Mutating a minibinder against a Hymenobacter DUF4595 protein

The target is a DUF4595 domain-containing protein from Hymenobacter.

Target sequence: MNRRLYLLAIYAAAHVFLFACSKDDNPEPPVEQVIPLQVGNRWQYRVYLYERNGTMYDSSGIYTRTVLRDTTINKSTWYILNDRTIVRNTSRGYAYYNVAGNLDVLLYPSATSGNIGYNYVYPTYTLWVLTTPDAELKPIPDSRQKLTGRQYKLEYQYNYTSPASLQIQRRQEWVVPAVGMARADLFYRDTDLLQRRLELETYTLK

Starting binder: SEQIKQQAEIVKLLLDALDLDDDFFDADDDDDDNNFFFPFDYNDPDSPEGQLKKMLRFLKENGGDPEALIKYLS

Modelled complex:
């Protein structure tokens, strides 16, 4: 008797074991709604742009985010946004569906998931993305609406190969329970200088 | 495969839902702030969004036929 037959049997048994946990017909328990998703939900943001010296040079931009429709992917409900993303809330946090790769990408981990890292390999660089949620909700600094939310610190690491170099771009984002994204900050690469701020002005849920 | 069929169906759903026009497919700039919360743009052909843009373009150029896209992806 050869070892290949034995190894094939082990592989088959492992596959059966992995499927056993998914045969429960009961509905999944409710998951935390990191960002509320229902068709018709709409958020409108003011866009502030800054020069490296801290001078705000534009505040006329408006960015609108809308939940357009839902669909089913891999037996789960996903939502299509007007920004062409496909998203859902999961037990681990808020996820994006990478259509080209047919895989989920966790964008806003739940507080209990800790920080999340993933990477994308390109011909001339590797992008490493590290996202760290605060454990506790905090007042959003200098918020006109006095909102309290969960801060996410994001680090985009661009690791170039020719010539070799590393550039780090920071973001911080604030998600308010039952509301959604309330502030998104982008910093100039390799600095702590604010480049762009999105500030929630109005929203409609349902 | 079944994964490729699903991928093509999702790309068709996006094409139909988003009503994308020629400006989206022909744009070389990143003035569209559609991914404030994600590091990619549709003008980087190696990114997940750029790969999606290629699939959307192919599907639109082939009359929205998901079978043509399945063959392209196979």
């Amino acid at each position: 008797m050869n070892r290949r037959l034995y190894l094939l049997a082990i592989y088959a048994a492992a596959h059966v074991f992995l499927f056993a946990c998914s045969k429960d017909d009961n509905p999944e328990p409710p998951v935390e709604q990191v960002i509320p998703l229902q068709v018709g939900n709409r958020w409108q943001y003011r866009v502030y742009l800054y020069e490296r010296n801290g001078t705000m040079y534009d505040s006329s931009g408006i960015y609108t985010r809308t939940v357009l429709r839902d669909t089913t992917i891999n037996k789960s409900t996903w939502y299509i946004l007007n920004d062409r993303t496909i998203v859902r809330n999961t037990s681990r946090g808020y996820a994006y569906y990478n259509v080209a790769g047919n895989l989920d990408v966790l964008l806003y981990p739940s507080a209990t998931s800790g920080n999340i890292g993933y990477n994308y390999v390109y011909p001339t660089y590797t992008l490493w993305v590290l996202t760290t949620p605060d454990a506790e909700l905090k007042p959003i600094p200098d918020s006109r609406q006095k909102l309290t939310g969960r801060q996410y610190k994001l680090e985009y690491q661009y690791n170039y190969t020719s010539p070799a170099s590393l550039q780090i771009q920071r973001r911080q984002e604030w998600v308010v329970p039952a509301v959604g994204m309330a502030r998104a900050d982008l910093f100039y690469r390799d600095t702590d200088l604010l480049q762009r701020r999105l500030e929630l002005e109005t929203y409609t849920l349902k | 495969s079944e994964q490729i069929k699903q991928q093509a169906e999702i790309v068709k759903l996006l094409l139909d839902a988003l009503d994308l026009d020629d400006d989206f497919f022909d744009a070389d700039d990143d003035d569209d702030d559609n991914n404030f919360f994600f590091p990619f743009d549709y003008n980087d052909p190696d990114s997940p969004e750029g790969q999606l843009k290629k699939m959307l373009r192919f599907l639109k150029e082939n009359g929205g036929d998901p079978e043509a896209l399945i063959k392209y992806l196979s």

Nothing here is measured: all structures and binding effects are computed predictions.

Problem: Binder V11 grazes target V99, F37 lies against target Y63, R65, M181, A184 and L198, and F40 against target Y120. Can the V11->A, F37->L, F40->K mutant out-bind the starting design?

Solution: No, it is predicted to fall short. A11 loses touch, L37 moves to target T85, Y96 and L107, and K40 sits near target R84. Repulsion between these positive charges may contribute.

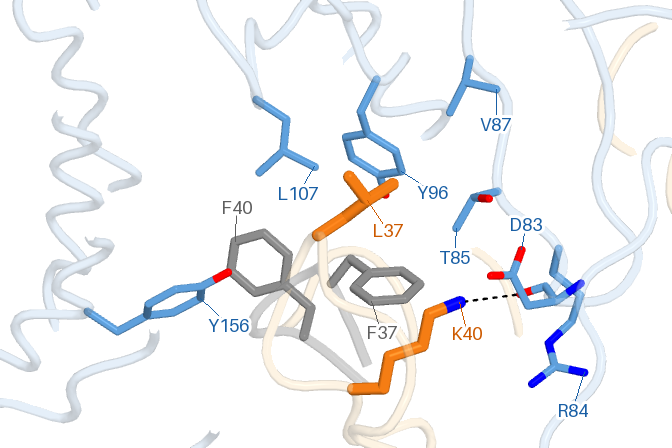
F37->L and F40->K near target R84, T85 and Y96, with old side chains gray, new ones orange and target residues blue. In every panel, a dashed line is a polar contact in that particular model; the text goes by what most predictions agree on, which may be fewer bonds.

Problem: Binder F38 touches target Y96 and L107, and Y42 touches target R84. Is F38->Y with Y42->S neutral for binding?

Solution: Yes, it is predicted to be neutral. Y38 keeps both partners and adds target T85, while S42 disengages. The ring at 42 seems dispensable here.

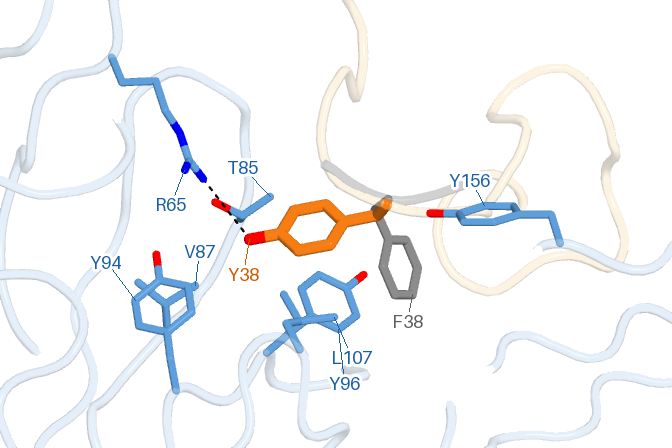
F38->Y with target T85, Y96 and L107.

Problem: Binder L14 rests on target I80 and I86, P39 on target V129 and Y156, and D46 on target P123. Does binding survive L14->Y, P39->I and D46->T intact?

Solution: No, predicted binding weakens greatly. The mutant cannot be placed reliably, so its contacts offer no explanation. Tyrosine might crowd the site of L14, or the loop might need its rigid proline.

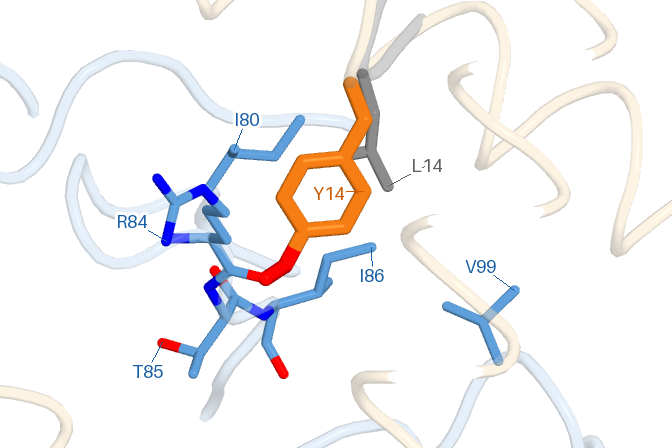
L14->Y with target I80, R84 and I86.

Problem: Binder D33 has no lasting partner, F36 meets target Y63, R171, R196 and L198, and S47 meets target Y122. Does the D33->I, F36->L, S47->V mutant bind more tightly than the starting design?

Solution: No, predicted binding is essentially unchanged. L36 keeps all but target Y63, which I33 picks up, and V47 stays on target Y122. Leucine apparently supplies enough hydrophobic surface at 36.

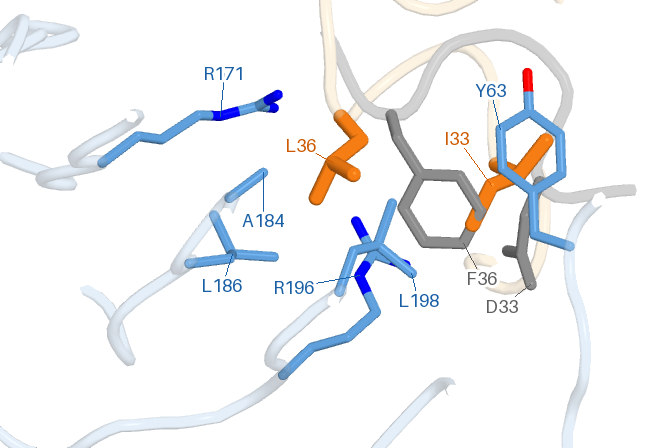
F36->L and D33->I with target Y63, R196 and L198.

Problem: Binder L18 touches target N82 and R84, F37 fills the patch around target Y63 and M181, and S47 touches target Y122. Can L18->V, F37->L and S47->G out-bind the starting design?

Solution: Yes, the prediction says they can, and this mutant becomes the current lead. V18 keeps target R84, G47 only brushes target Y122, and L37 holds target Y63, R65, M181 and L198. Binder F38 gains a backbone hydrogen bond to target R171. Smaller side chains may let the loop settle, though no single mutation can be credited.

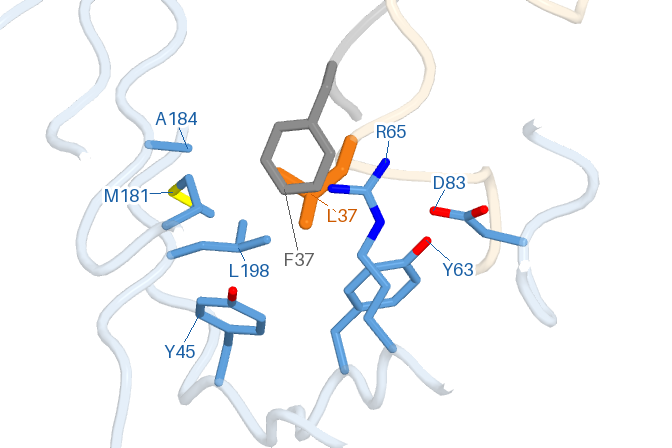
F37->L with target Y63, R65, M181 and L198.

Problem: Binder A17 touches target R69, F40 now touches target Y96, Y118 and L127, and D46 touches target P123. Are A17->M, F40->R and D46->Q together neutral for binding?

Solution: No, they are predicted to be detrimental. The pose shifts, M17 adds target L68 and I80, and Q46 hydrogen-bonds to target T124. R40 bonds to target T85 and the backbone of D83, which probably fails to repay the lost aromatic packing.

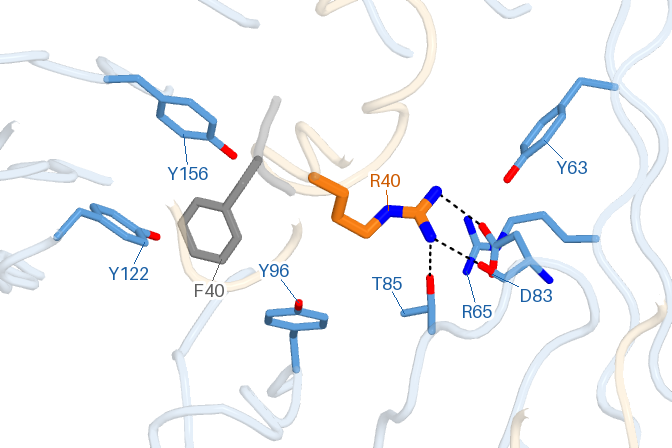
F40->R with target D83, T85 and Y96.

Problem: Binder Q6 hydrogen-bonds to target N74, Y97 and N102, while L52 rests on target V99 and V11 skims it. Does binding survive Q6->I, V11->L and L52->F intact?

Solution: No, it weakens sharply in the model. L11 gains a firmer hold on target V99, but F52 leaves it, and the isoleucine side chain at 6 cannot hydrogen-bond. Either loss could matter.

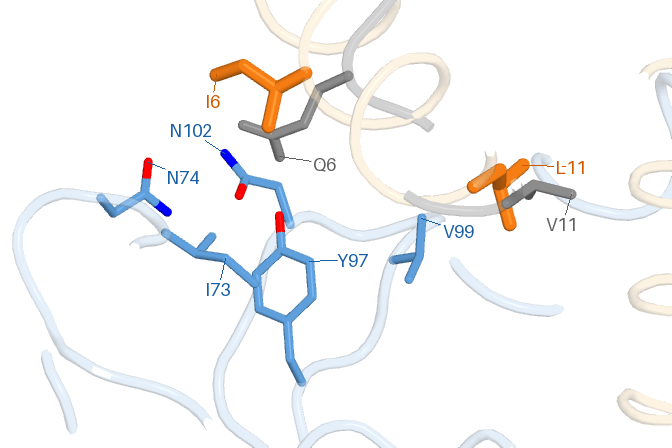
Q6->I and V11->L with target N74, Y97, V99 and N102.

Problem: Binder F24 leans on target R84, and L52 on target V99. Does the F24->V, L52->Y mutant bind more tightly than the current lead?

Solution: No, binding is predicted to be much weaker. V24 hardly reaches target R84, and Y52 trades target V99 for a hydrogen bond to the R84 backbone. Both rings tried at 52 leave V99, suggesting that leucine fits better.

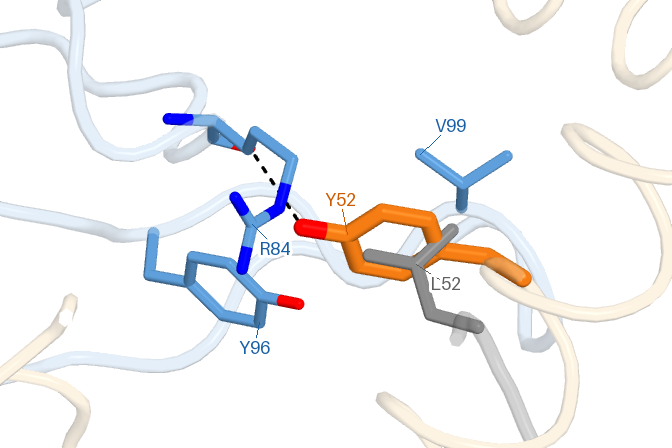
L52->Y with target R84, Y96 and V99.

Problem: Binder A17 sits against target R69, and D44 hydrogen-bonds to target Y125. Can A17->D with D44->N out-bind the current lead?

Solution: Yes, it is predicted to, and it becomes the current lead, keeping the earlier L18->V, F37->L and S47->G. D17 forms a salt bridge with target R69, while N44 keeps its hydrogen bond and adds contact with target Y122. Pairing opposite charges is a plausible benefit, but either mutation may contribute.

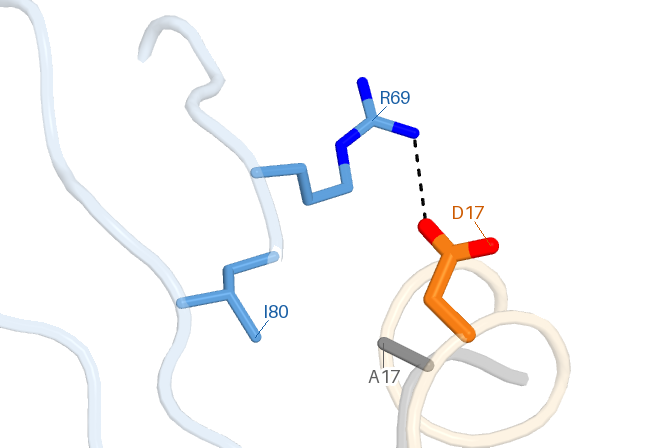
A17->D with target R69 and I80.

Problem: Binder D21 has no regular partner, and L37 touches target Y63, M181 and L198. P39 lies against target Y96, L107 and Y118, with backbone hydrogen bonds to target Y118 and Y156. Are D21->P, L37->F and P39->G together neutral for binding?

Solution: No, they are computed to be detrimental. P21 grazes target R84 and F37 adds target Y45 and R65, but G39 loses proline's packing and hydrogen bonds, a likely cost.

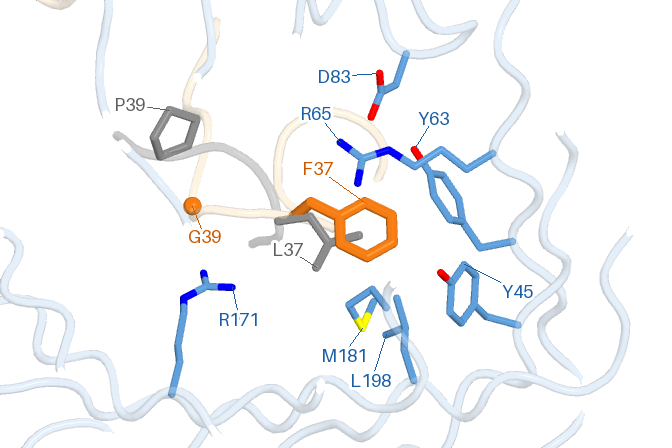
L37->F and P39->G with target Y45, Y63, R171 and M181.

Problem: Binder L20 touches target R84, N35 has no persistent contact, and P39 nestles among target Y96, L107 and Y118. Does binding survive L20->I, N35->S and P39->G intact?

Solution: No, predicted binding weakens. I20 and S35 behave like their predecessors. G39 keeps its backbone hydrogen bonds this time but again loses the packing, suggesting that the proline ring itself matters.

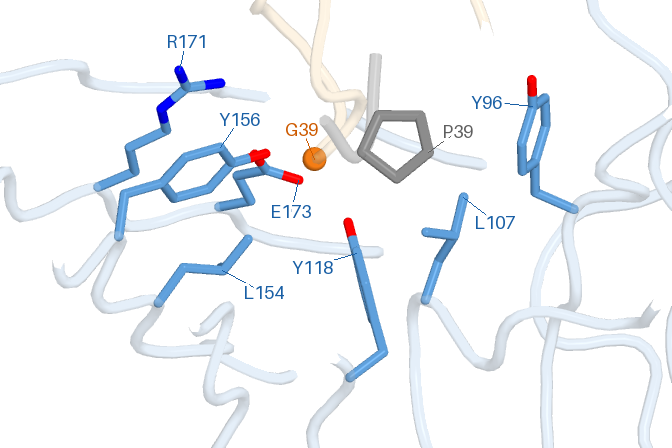
P39->G with target Y96, L107, Y118 and Y156.

Problem: Binder F36 spreads over target R171, A184, D185, L186, R196 and L198. Y42 hydrogen-bonds to target R84, which L56 brushes. Does the F36->W, Y42->R, L56->A mutant bind more tightly than the current lead?

Solution: No, modelled binding is weaker. W36 keeps most of its partners, and A56 loses touch. R42 puts positive charge beside target R84, which could explain why the earlier mutant with serine there fared better.

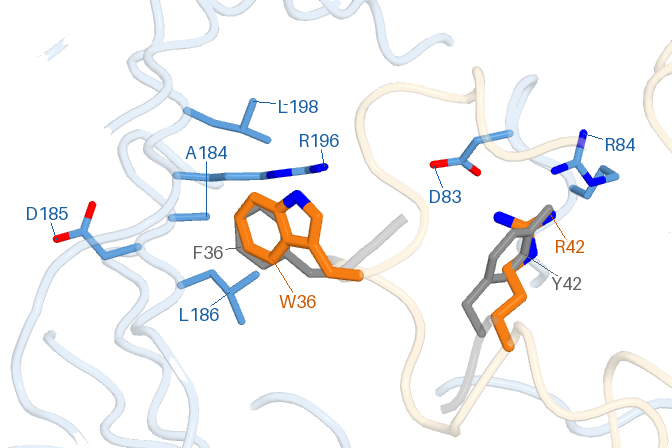
F36->W and Y42->R with target R84, L186, R196 and L198.

Problem: Binder L37 contacts target Y63, M181 and L198, and F40 contacts target V105, Y118 and Y120. Can L37->F with F40->R out-bind the current lead?

Solution: No, it is predicted to fall short. The pose shifts and F37 widens its contacts. R40 forms a salt bridge with target D83, but sits near target R84 and abandons the tyrosines. A new salt bridge may not repay what it displaces.

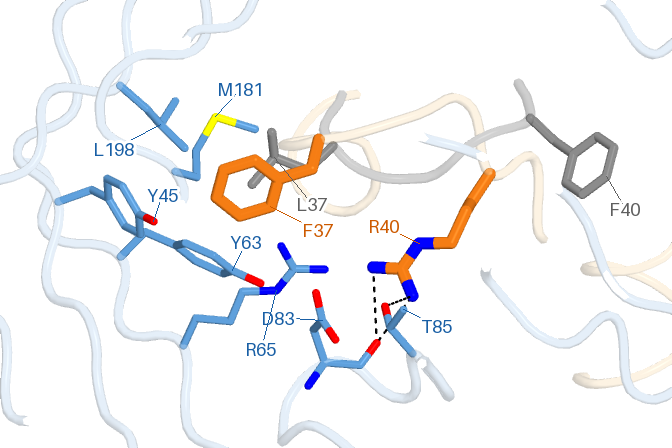
L37->F and F40->R with target Y63, D83, T85 and M181.

Problem: The backbone of binder D32 hydrogen-bonds to target R196, L37 touches target Y63, M181 and L198, and E49 skims target Y96. Are D32->E, L37->M and E49->R together neutral for binding?

Solution: No, they are predicted to be strongly detrimental. E32 and R49 disengage, M37 holds only target R65 and M181, and binder P39 slips from target Y118. The loop seems to loosen, though the responsible mutation is unclear.

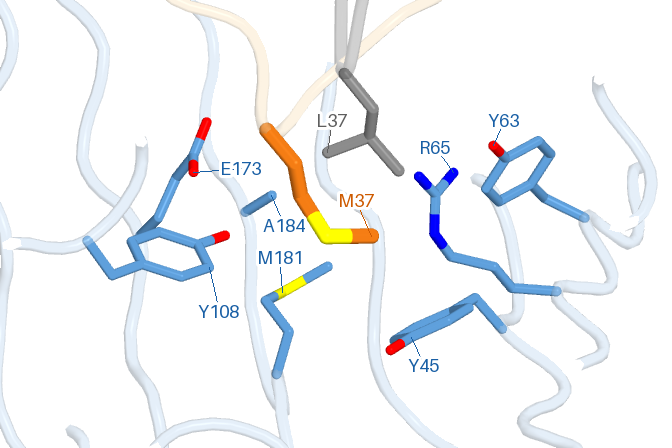
L37->M with target Y63, R65 and M181.

Problem: Binder L14 lies against target I80, R84 and I86. D41 touches target Y158 and hydrogen-bonds to target Y122 and Y125. Does binding survive L14->A and D41->K intact?

Solution: No, predicted binding drops steeply. The pose shifts, A14 makes only backbone hydrogen bonds, and K41 ends up near the positive target R196. Lost hydrophobic bulk and charge reversal are both plausible causes.

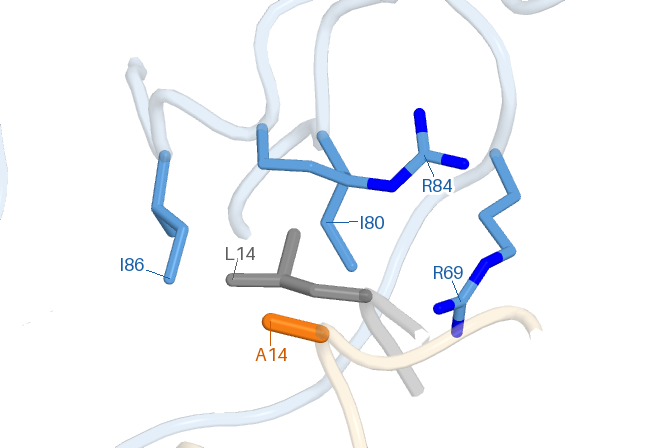
L14->A with target R69, I80, R84 and I86.

Problem: Binder L13 touches target I80, F36 covers the patch around target L186 and L198, and P66 stays clear of the target. Does the L13->I, F36->L, P66->V mutant bind more tightly than the current lead?

Solution: No, computed binding is essentially unchanged, so the lead stays. I13 adds target R69, V66 stays clear, and L36 lies against target Y63, R196 and L198. Again, position 36 seems not to need a ring.

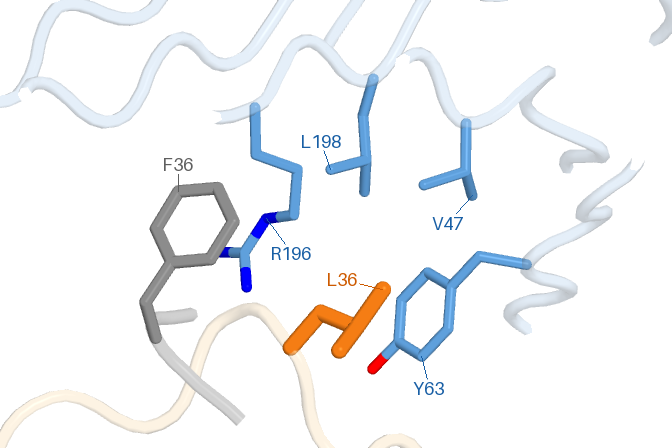
F36->L with target Y63, R196 and L198, the old binder overlaid on the new pose.

Problem: Binder L20 touches target R84, F36 sits between target R171 and R196 over L186 and L198, and D41 bonds to target Y122 and Y125. Can L20->F, F36->R and D41->E out-bind the current lead?

Solution: No, they are predicted to fall short. F20 keeps target R84, but R36 leaves the hydrophobic patch and approaches that same positive charge. E41 loses its contacts, perhaps because it is too long.

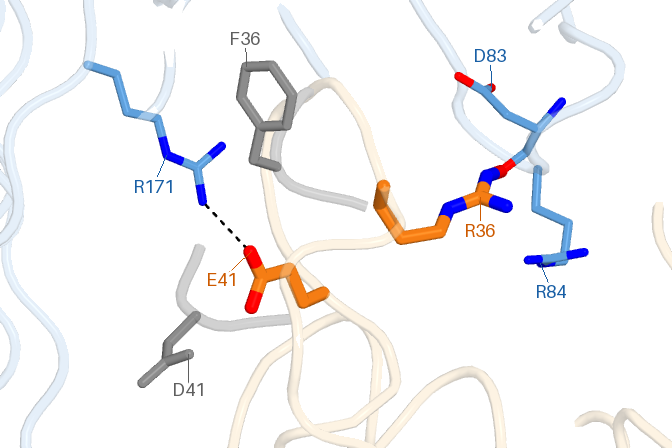
F36->R and D41->E with target D83, R84 and R171, the old binder overlaid on the new pose.

The best design overall carries A17->D, L18->V, F37->L, D44->N and S47->G. It has a confidently modelled interface and is predicted to bind far better than the starting design.

Final binder: SEQIKQQAEIVKLLLDDVDLDDDFFDADDDDDDNNFLFPFDYNNPDGPEGQLKKMLRFLKENGGDPEALIKYLS

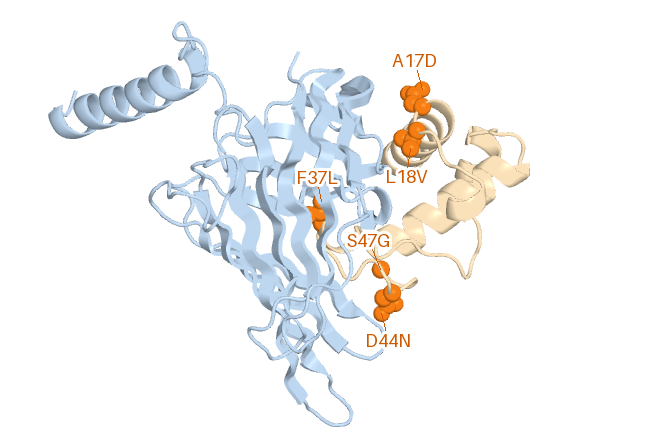
The final complex, with the target pale blue, the binder pale orange and the mutated side chains as orange spheres.

What does this target want? Because the mutations come in groups, each preference is an inference. On the binder's helices, the predictions favor a hydrogen-bonding Q6 near target N74 and N102, leucine at 14 against target I80 and I86, aspartate at 17 facing target R69, and leucine at 52 on target V99.

In the binder's loop, they favor phenylalanine or leucine at 36 and leucine at 37, both near target L198, then proline at 39 and phenylalanine at 40 against target Y118. The short polar D41 and N44 suit target Y122 and Y125.

They disfavor positive charge at binder positions 36 and 40 to 42, which lands near target R84 or R196. They also disfavor rings at 52, replacing L14 or P39, and trading hydrophobic packing for new polar bonds.